# Nanobody substitutions against a Blautia Hpt domain-containing protein

The target is an Hpt domain-containing protein from Blautia.

Target sequence: MNLAECYGEMGADYQGTMQRLCSEKLIERIVLKFLEDPSFGQLQEGLEMHNHQQAFQAAHTLKGISQNLGFTKLGEASAELTDSLRKALDSTAYVQFEQVKSEYTTAIRTIEKYREGK

Starting nanobody, numbered sequentially along the chain: QVQLQESGGGLVQPGGSLRLSCAASGRIPLNWRLGWFRQAPGKGREFVASIRLLTGYADYTDSVKGRFTISRDNAKNTMYLQMNNLKPEDTATYYCARRKPGVAGFGEEDFDHWGQGTQVTVSS

In silico complex, binder last:
Amino acid sequence: MNLAECYGEMGADYQGTMQRLCSEKLIERIVLKFLEDPSFGQLQEGLEMHNHQQAFQAAHTLKGISQNLGFTKLGEASAELTDSLRKALDSTAYVQFEQVKSEYTTAIRTIEKYREGK
Amino acid sequence: QVQLQESGGGLVQPGGSLRLSCAASGRIPLNWRLGWFRQAPGKGREFVASIRLLTGYADYTDSVKGRFTISRDNAKNTMYLQMNNLKPEDTATYYCARRKPGVAGFGEEDFDHWGQGTQVTVSS
């Protein structure tokens, strides 16, 4: 599986990302580094501990990273959660977190599969 | 702070099997990657296997591929190492630990939250 196919499996925007970053080697490096990014864990921890500031900051960071990498589905889910957390930490945020978790899990699995096949 | 504790070690003959457990003192965050290391007397800790709790994706050192299987049960906050076809060279103290956030390596320095260890002895 090549990098474009990796993006295709997760429904991500490879062409847009290539236009912004102009280097497949750079995109690959950042995509592989995403496997170790702490933002999702910080978001989950913030929500579980009812730490509104931590949850908001982590969601906002995950949104930014996802948008920069062209991870459209994760970016959209993270943006919705970020917008809700900007207002309040309530039941809406916990529901939206499940979509973020689903999209994050898909992205991580796809990148792991890509790395395995290299 | 979550603490990790190993169990399941023992004495077995070559060709035998053991299943190690690494139990957490509380809920383990899903973003954690846990690993098994082993240490023979007079040597440093060497990487054996790791698992990403979220996805179940596993890595193994070459010498254990096909013989050892790492797994987890997130509901029980426990990671396992199924060790089959054991050899005398597998004799060591086995430790579980967490890979530090933001690192990609499998060295001893890349892990923390070390457990106390469990002894595995494979004797002919």
């Amino acid at each position: 599986m090549n990098l474009a196919e990796c993006y295709g499996e997760m429904g991500a925007d490879y062409q847009g990302t290539m236009q912004r970053l102009c280097s497949e080697k750079l995109i690959e490096r950042i995509v592989l580094k995403f496997l170790e990014d702490p933002s999702f864990g910080q978001l989950q921890e913030g929500l579980e501990m009812h730490n509104h500031q931590q949850a908001f900051q982590a969601a906002h960071t995950l949104k930014g990273i996802s948008q920069n990498l062209g991870f459209t589905k994760l970016g959209e889910a993270s943006a919705e959660l970020t917008d809700s957390l900007r207002k309040a930490l309530d039941s809406t945020a916990y529901v939206q977190f499940e979509q973020v978790k689903s999209e994050y899990t898909t992205a991580i699995r796809t990148i792991e599969k890509y790395r395995e096949g290299k | 702070q979550v603490q990790l504790q190993e169990s399941g070690g023992g004495l077995v003959q070559p060709g035998g099997s053991l299943r190690l457990s690494c139990a957490a003192s509380g809920r383990i965050p899903l973003n954690w990657r846990l690993g098994w290391f082993r240490q023979a007397p007079g040597k440093g800790r060497e990487f054996v296997a790791s698992i990403r709790l979220l996805t179940g994706y596993a890595d193994y050192t070459d010498s254990v591929k096909g013989r050892f299987t790492i797994s987890r049960d997130n509901a029980k906050n426990t990671m396992y190492l199924q060790m089959n076809n054991l050899k005398p060279e597998d004799t060591a103290t086995y430790y579980c630990a967490r890979r530090k956030p933001g690192v990609a390596g499998f060295g001893e320095e890349d892990f923390d939250h070390w457990g106390q260890g469990t002894q595995v002895t494979v004797s002919s």

All structures here are computed, and effects on binding are inferred from those models rather than measured.

## Step 1: Leu54 to Ala, Glu109 to Ser

The binder's Leu54, in CDR2, rests against target Tyr104 and Thr105, while its Glu109, in CDR3, has no steady partner. The pair of substitutions is predicted to be deleterious, so the starting design remains the parent.

Ala54 only grazes that surface, and Ser109 stays unengaged. Despite added CDR1 contacts, binder Arg52 loses target Ile108. Reduced nonpolar contact is a plausible cause, though neither substitution is isolated.

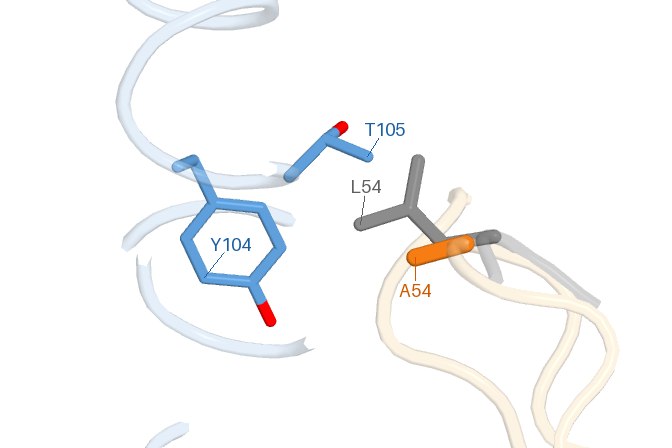
Leu54 to Ala beside target Tyr104 and Thr105, with the old side chain gray, the new one orange and target residues blue. Dashes in these pictures mark polar contacts in a single prediction; the text follows the consensus of the predictions, so the two can differ.

## Step 2: Leu54 to Gly

This substitution removes the side chain lying on target Tyr104 and Thr105. Predicted affinity is much lower, and the parent stays.

The binder cannot be placed reliably. Glycine probably leaves this helical surface uncovered and may loosen CDR2.

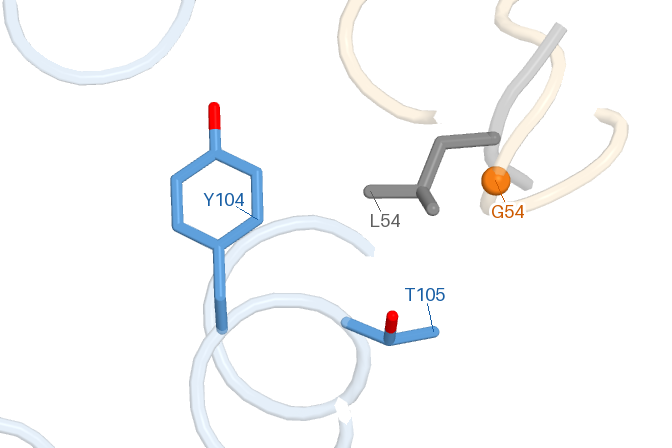
Leu54 to Gly near target Tyr104 and Thr105.

## Step 3: Leu30 to Gln, Gly102 to Leu

Binder Leu30, in CDR1, makes a backbone hydrogen bond to target Gln44, and Gly102, in CDR3, brushes target Glu36. Predicted binding is reduced, and both substitutions are dropped.

Gln30 keeps its backbone bond and adds a hydrogen bond to target Lys101. Leu102 bonds backbone to backbone with target Glu36 and leans on Pro38. These gains do not explain the decline.

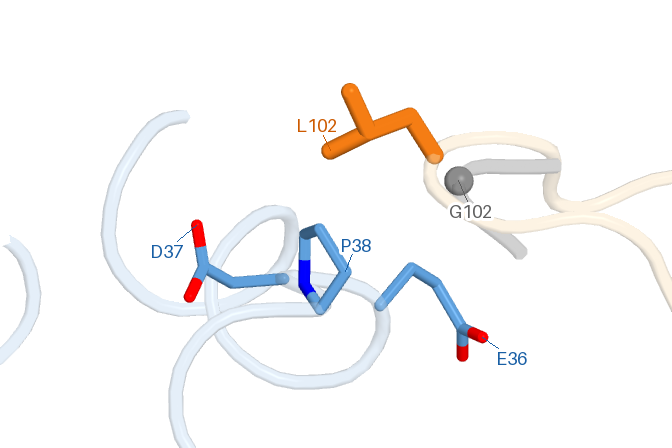
Gly102 to Leu with target Glu36, Asp37 and Pro38.

## Step 4: Pro29 to His, Thr55 to Met

Binder Pro29 skims target Gln44. Thr55, in CDR2, nestles against target Ile108, Arg109 and Glu112, hydrogen bonding to the glutamate. The changes are predicted to strongly destabilize the complex and are discarded.

No dependable binding mode emerges. Methionine lacks threonine's hydroxyl, and losing proline may relax CDR1, so either could be responsible.

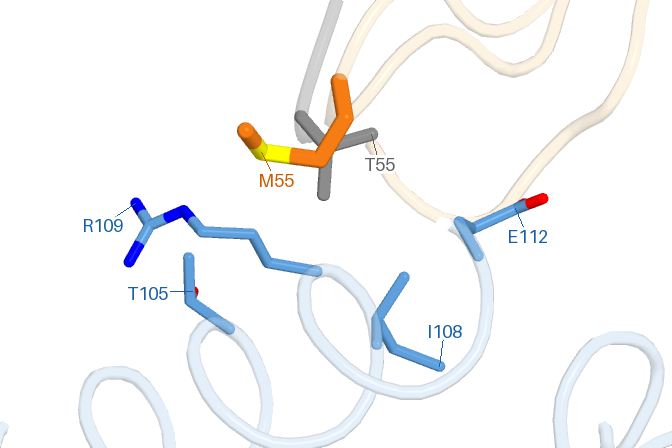
Thr55 to Met among target Thr105, Ile108, Arg109 and Glu112.

## Step 5: Leu30 to Ile, Leu54 to Phe

These binder leucines meet target Gln44 and the Tyr104–Thr105 patch, respectively. Replacing both is predicted to be highly damaging, so the parent is kept.

The modelled placement becomes uncertain. Both replacements are hydrophobic, suggesting that shape matters, whether through the ring at 54 or the branching near the backbone at 30.

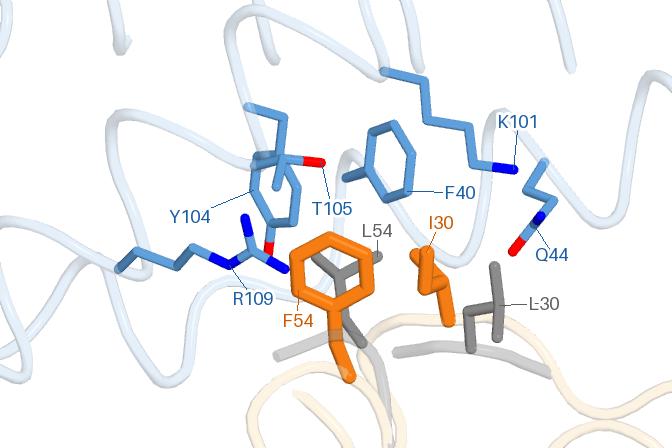
Leu30 to Ile and Leu54 to Phe, with target Phe40, Gln44, Lys101, Tyr104 and Thr105.

## Step 6: Arg27 to Leu

Binder Arg27, in CDR1, forms a salt bridge with target Glu48. The substitution is predicted to be beneficial, and this variant becomes the parent.

Leu27 lies against the same glutamate. An exposed salt bridge often earns little because water competes for both charges, and leucine may do better by covering the glutamate's aliphatic stem.

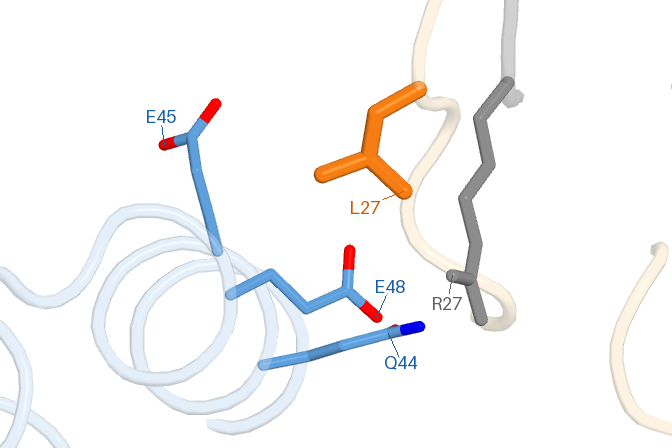
Arg27 to Leu beside target Gln44, Glu45 and Glu48.

## Step 7: Arg52 to His

Binder Arg52, in CDR2, forms salt bridges with target Glu36 and Glu112, hydrogen bonds to the Leu35 backbone and contacts Ile108, although the like-charged Arg115 is nearby. With histidine, predicted affinity is far lower, and arginine stays.

The model finds no convincing arrangement. Shorter and mostly uncharged, histidine probably cannot link the glutamates.

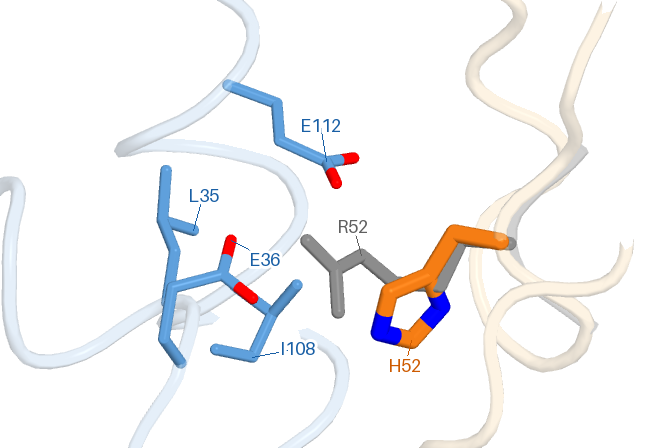
Arg52 to His amid target Leu35, Glu36, Ile108 and Glu112.

## Step 8: Asn31 to Ser, Arg52 to Asp

In the parent, CDR1's Asn31 hydrogen bonds to the target's Asp37 backbone and Tyr104 and touches Phe40, while Arg52 links Glu36 and Glu112. The combination is predicted to be severely deleterious and is rejected.

Its position on the target is unresolved. Aspartate would likely repel the glutamates, and serine's own effect cannot be separated.

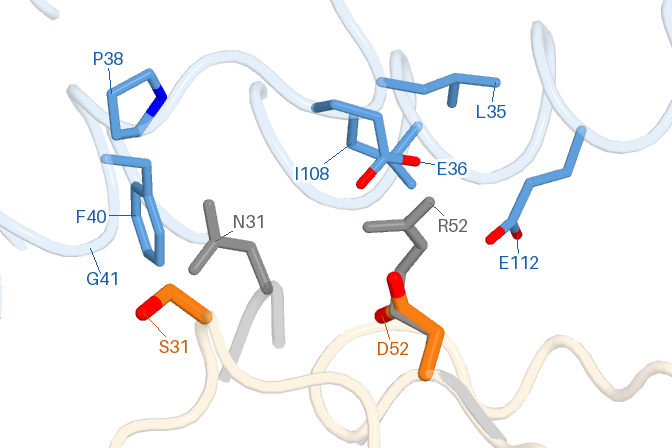
Asn31 to Ser and Arg52 to Asp, laid onto the parent's pose, with target Leu35, Glu36, Phe40 and Glu112.

## Step 9: Asp59 to Gln, Val103 to Arg

Binder Asp59, in CDR2, has only glancing contact with target Arg115, as does CDR3's Val103 with target Glu36. Predicted binding is greatly reduced, leaving the parent in place.

Gln59 has no steady partner, and Arg103 remains marginal. Binder Arg99 now sits near target Arg115, and binder Thr55 loses its packing against Glu112. Extra positive charge may be unwelcome here.

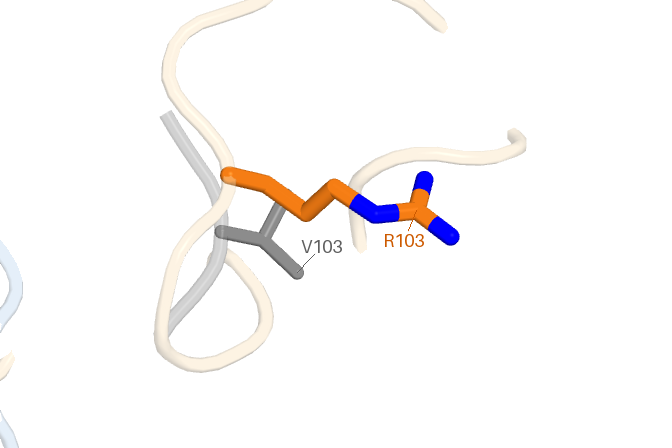
Val103 to Arg, with no target residue close enough to draw.

## Step 10: Arg52 to Leu, Arg99 to His

Both binder arginines form salt bridges with target Glu36, Arg99 reaching from CDR3. Their replacement is predicted to destabilize the complex severely and is not adopted.

No trustworthy pose results, plausibly because Glu36 loses its charged partners. The cost of changing Arg99 alone is unknown.

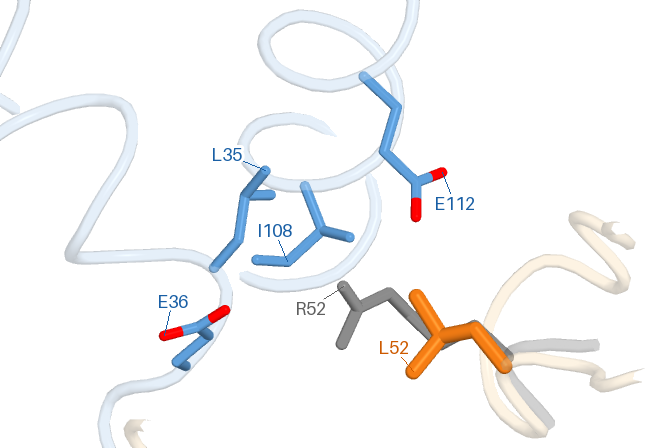
Arg52 to Leu near target Leu35, Glu36, Ile108 and Glu112.

## Step 11: Leu30 to Ser, Arg52 to Asn

Binder Leu30 supplies the backbone bond to target Gln44, and Arg52 spans target Glu36 and Glu112. This pairing is predicted to be very damaging, and the parent stands.

Placement is again unreliable. Asparagine can hydrogen bond but lacks arginine's reach and charge, a likely problem whatever Ser30 contributes.

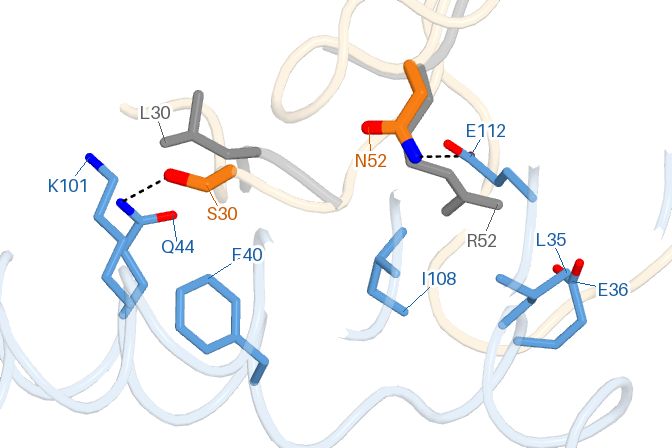
Leu30 to Ser and Arg52 to Asn, with target Leu35, Glu36, Gln44, Lys101 and Glu112.

## Step 12: Asp59 to Gln

Binder Asp59, at the fringe of target Arg115, now changes alone. Predicted affinity is much lower, so aspartate is retained.

Gln59 still skims Arg115, so contacts offer little explanation. Aspartate's charge may offset the arginines clustered nearby, and its loss could also account for step 9.

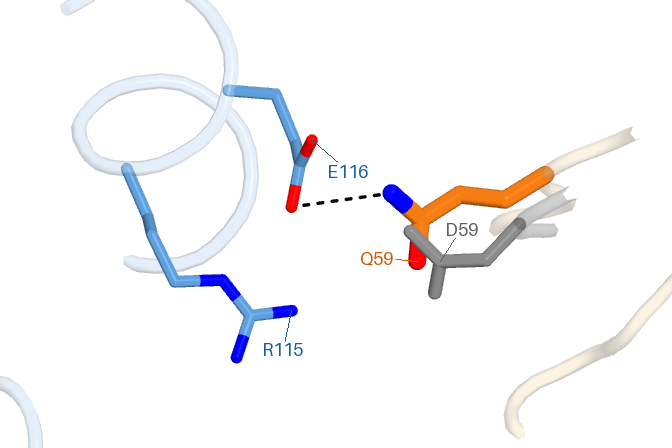
Asp59 to Gln near target Arg115 and Glu116.

## Step 13: Leu54 to Ser, Tyr57 to Phe

Binder Leu54 covers target Tyr104 and Thr105, and Tyr57, also in CDR2, rests on target Glu112. Predicted binding is sharply reduced, and neither change survives.

The complex is too uncertain to inspect. A small residue at 54 echoes the earlier losses, although removing tyrosine's hydroxyl may also matter.

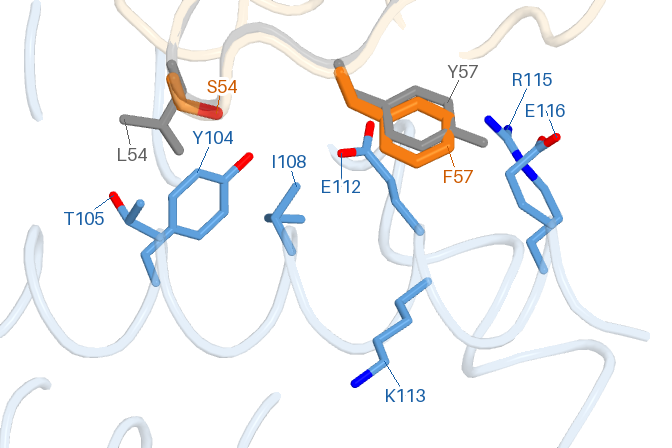
Leu54 to Ser and Tyr57 to Phe, with target Tyr104, Thr105, Glu112 and Glu116.

## Step 14: Trp32 to Tyr, Val103 to Ile

Binder Trp32, in CDR1, has no steady target contact, and Val103 just reaches target Glu36. Together the substitutions are predicted to be advantageous, and both enter the parent.

Neither new residue gains a contact, but binder Leu54 now also meets target Ile108. A subtle adjustment of the loops may be responsible, with neither substitution individually creditable.

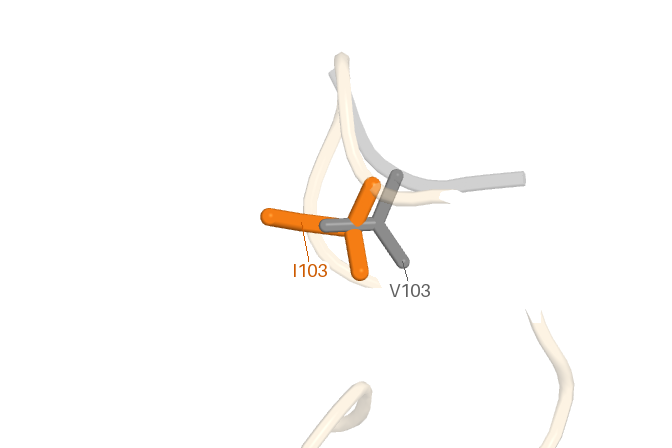
Val103 to Ile, with no target residue within drawing range.

## Step 15: Leu54 to Tyr, Tyr57 to Asn

Binder Leu54 sits against target Tyr104, Thr105 and Ile108, while Tyr57 contacts Glu112 and hydrogen bonds to Glu116. The pair is predicted to be strongly deleterious and is set aside.

The binder has no well-defined placement. As with phenylalanine, a ring at 54 may fit poorly, but this step cannot apportion the loss.

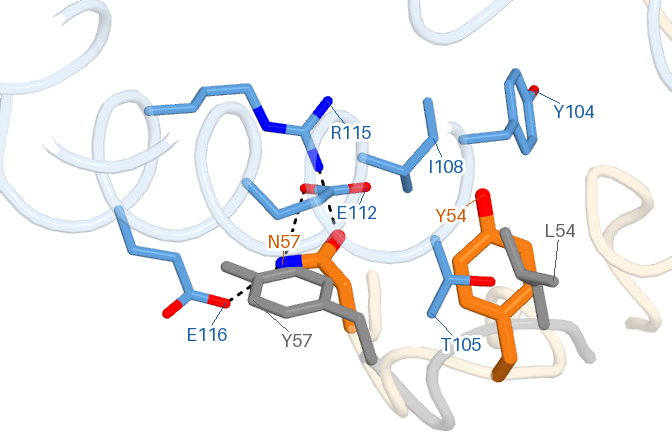
Leu54 to Tyr and Tyr57 to Asn, with target Tyr104, Thr105, Ile108, Glu112 and Glu116.

## Step 16: Leu30 to His, Tyr57 to Asn

Binder Leu30 lies against target Gln44 and keeps its backbone bond there, while Tyr57 engages target Glu112 and Glu116. The substitutions are predicted to stabilize the complex, and both are kept.

His30 preserves those contacts and hydrogen bonds to target Lys101. Asn57 retains its partners and adds a hydrogen bond to target Arg115. Binder Leu54 exchanges target Ile108 for Lys101. The polar additions may help, although Gln30 also reached Lys101 without a net gain. Asn57's presence here points toward Tyr54 as the problem in step 15.

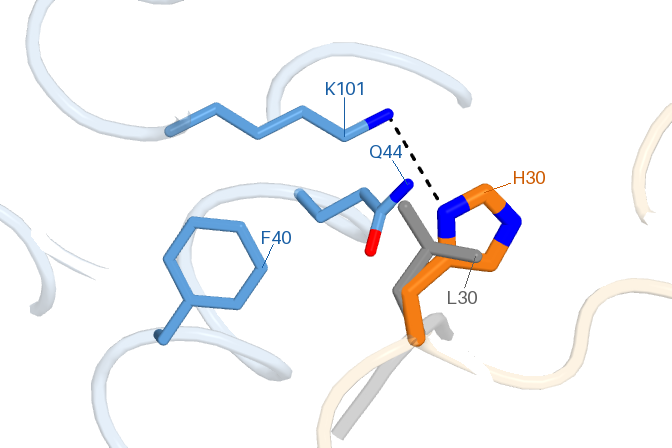
Leu30 to His beside target Phe40, Gln44 and Lys101.

## The resulting design

The best design carries Arg27 to Leu, Leu30 to His, Trp32 to Tyr, Tyr57 to Asn and Val103 to Ile. Its interface is confidently modelled, and its predicted affinity is far higher than at the start.

Final sequence: QVQLQESGGGLVQPGGSLRLSCAASGLIPHNYRLGWFRQAPGKGREFVASIRLLTGNADYTDSVKGRFTISRDNAKNTMYLQMNNLKPEDTATYYCARRKPGIAGFGEEDFDHWGQGTQVTVSS

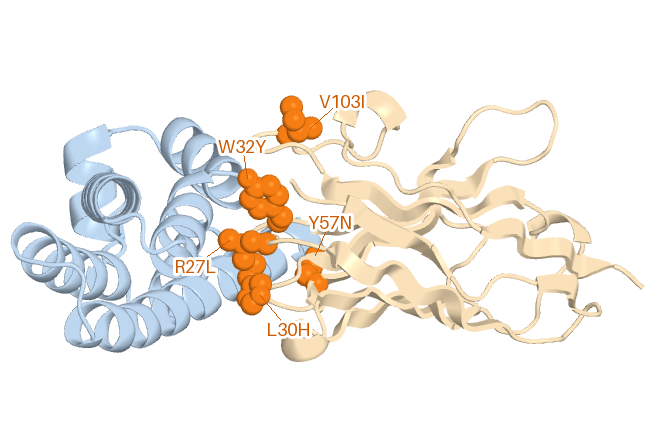
The final complex, with the target pale blue, the binder pale orange and substituted side chains as orange spheres.

## What this target favors

The predictions favor long, positive side chains facing target Glu36 and Glu112, above all binder Arg52, accompanied by Arg33 and Arg99. They also favor a medium aliphatic residue, Leu54, on target Tyr104 and Thr105, and retaining Thr55's hydroxyl beside Glu112 and Asp59's negative charge near Arg115.

Toward the edges, the models prefer leucine at binder position 27 against target Glu48. They accommodate hydrogen-bonding residues at 30, 31 and 57, and Tyr32 with Ile103 as a pair.

The predictions argue against replacing Arg52, neutralizing Asp59, or making position 54 small or aromatic, though the aromatic evidence comes only from paired substitutions. Extra contacts alone do not guarantee better predicted binding.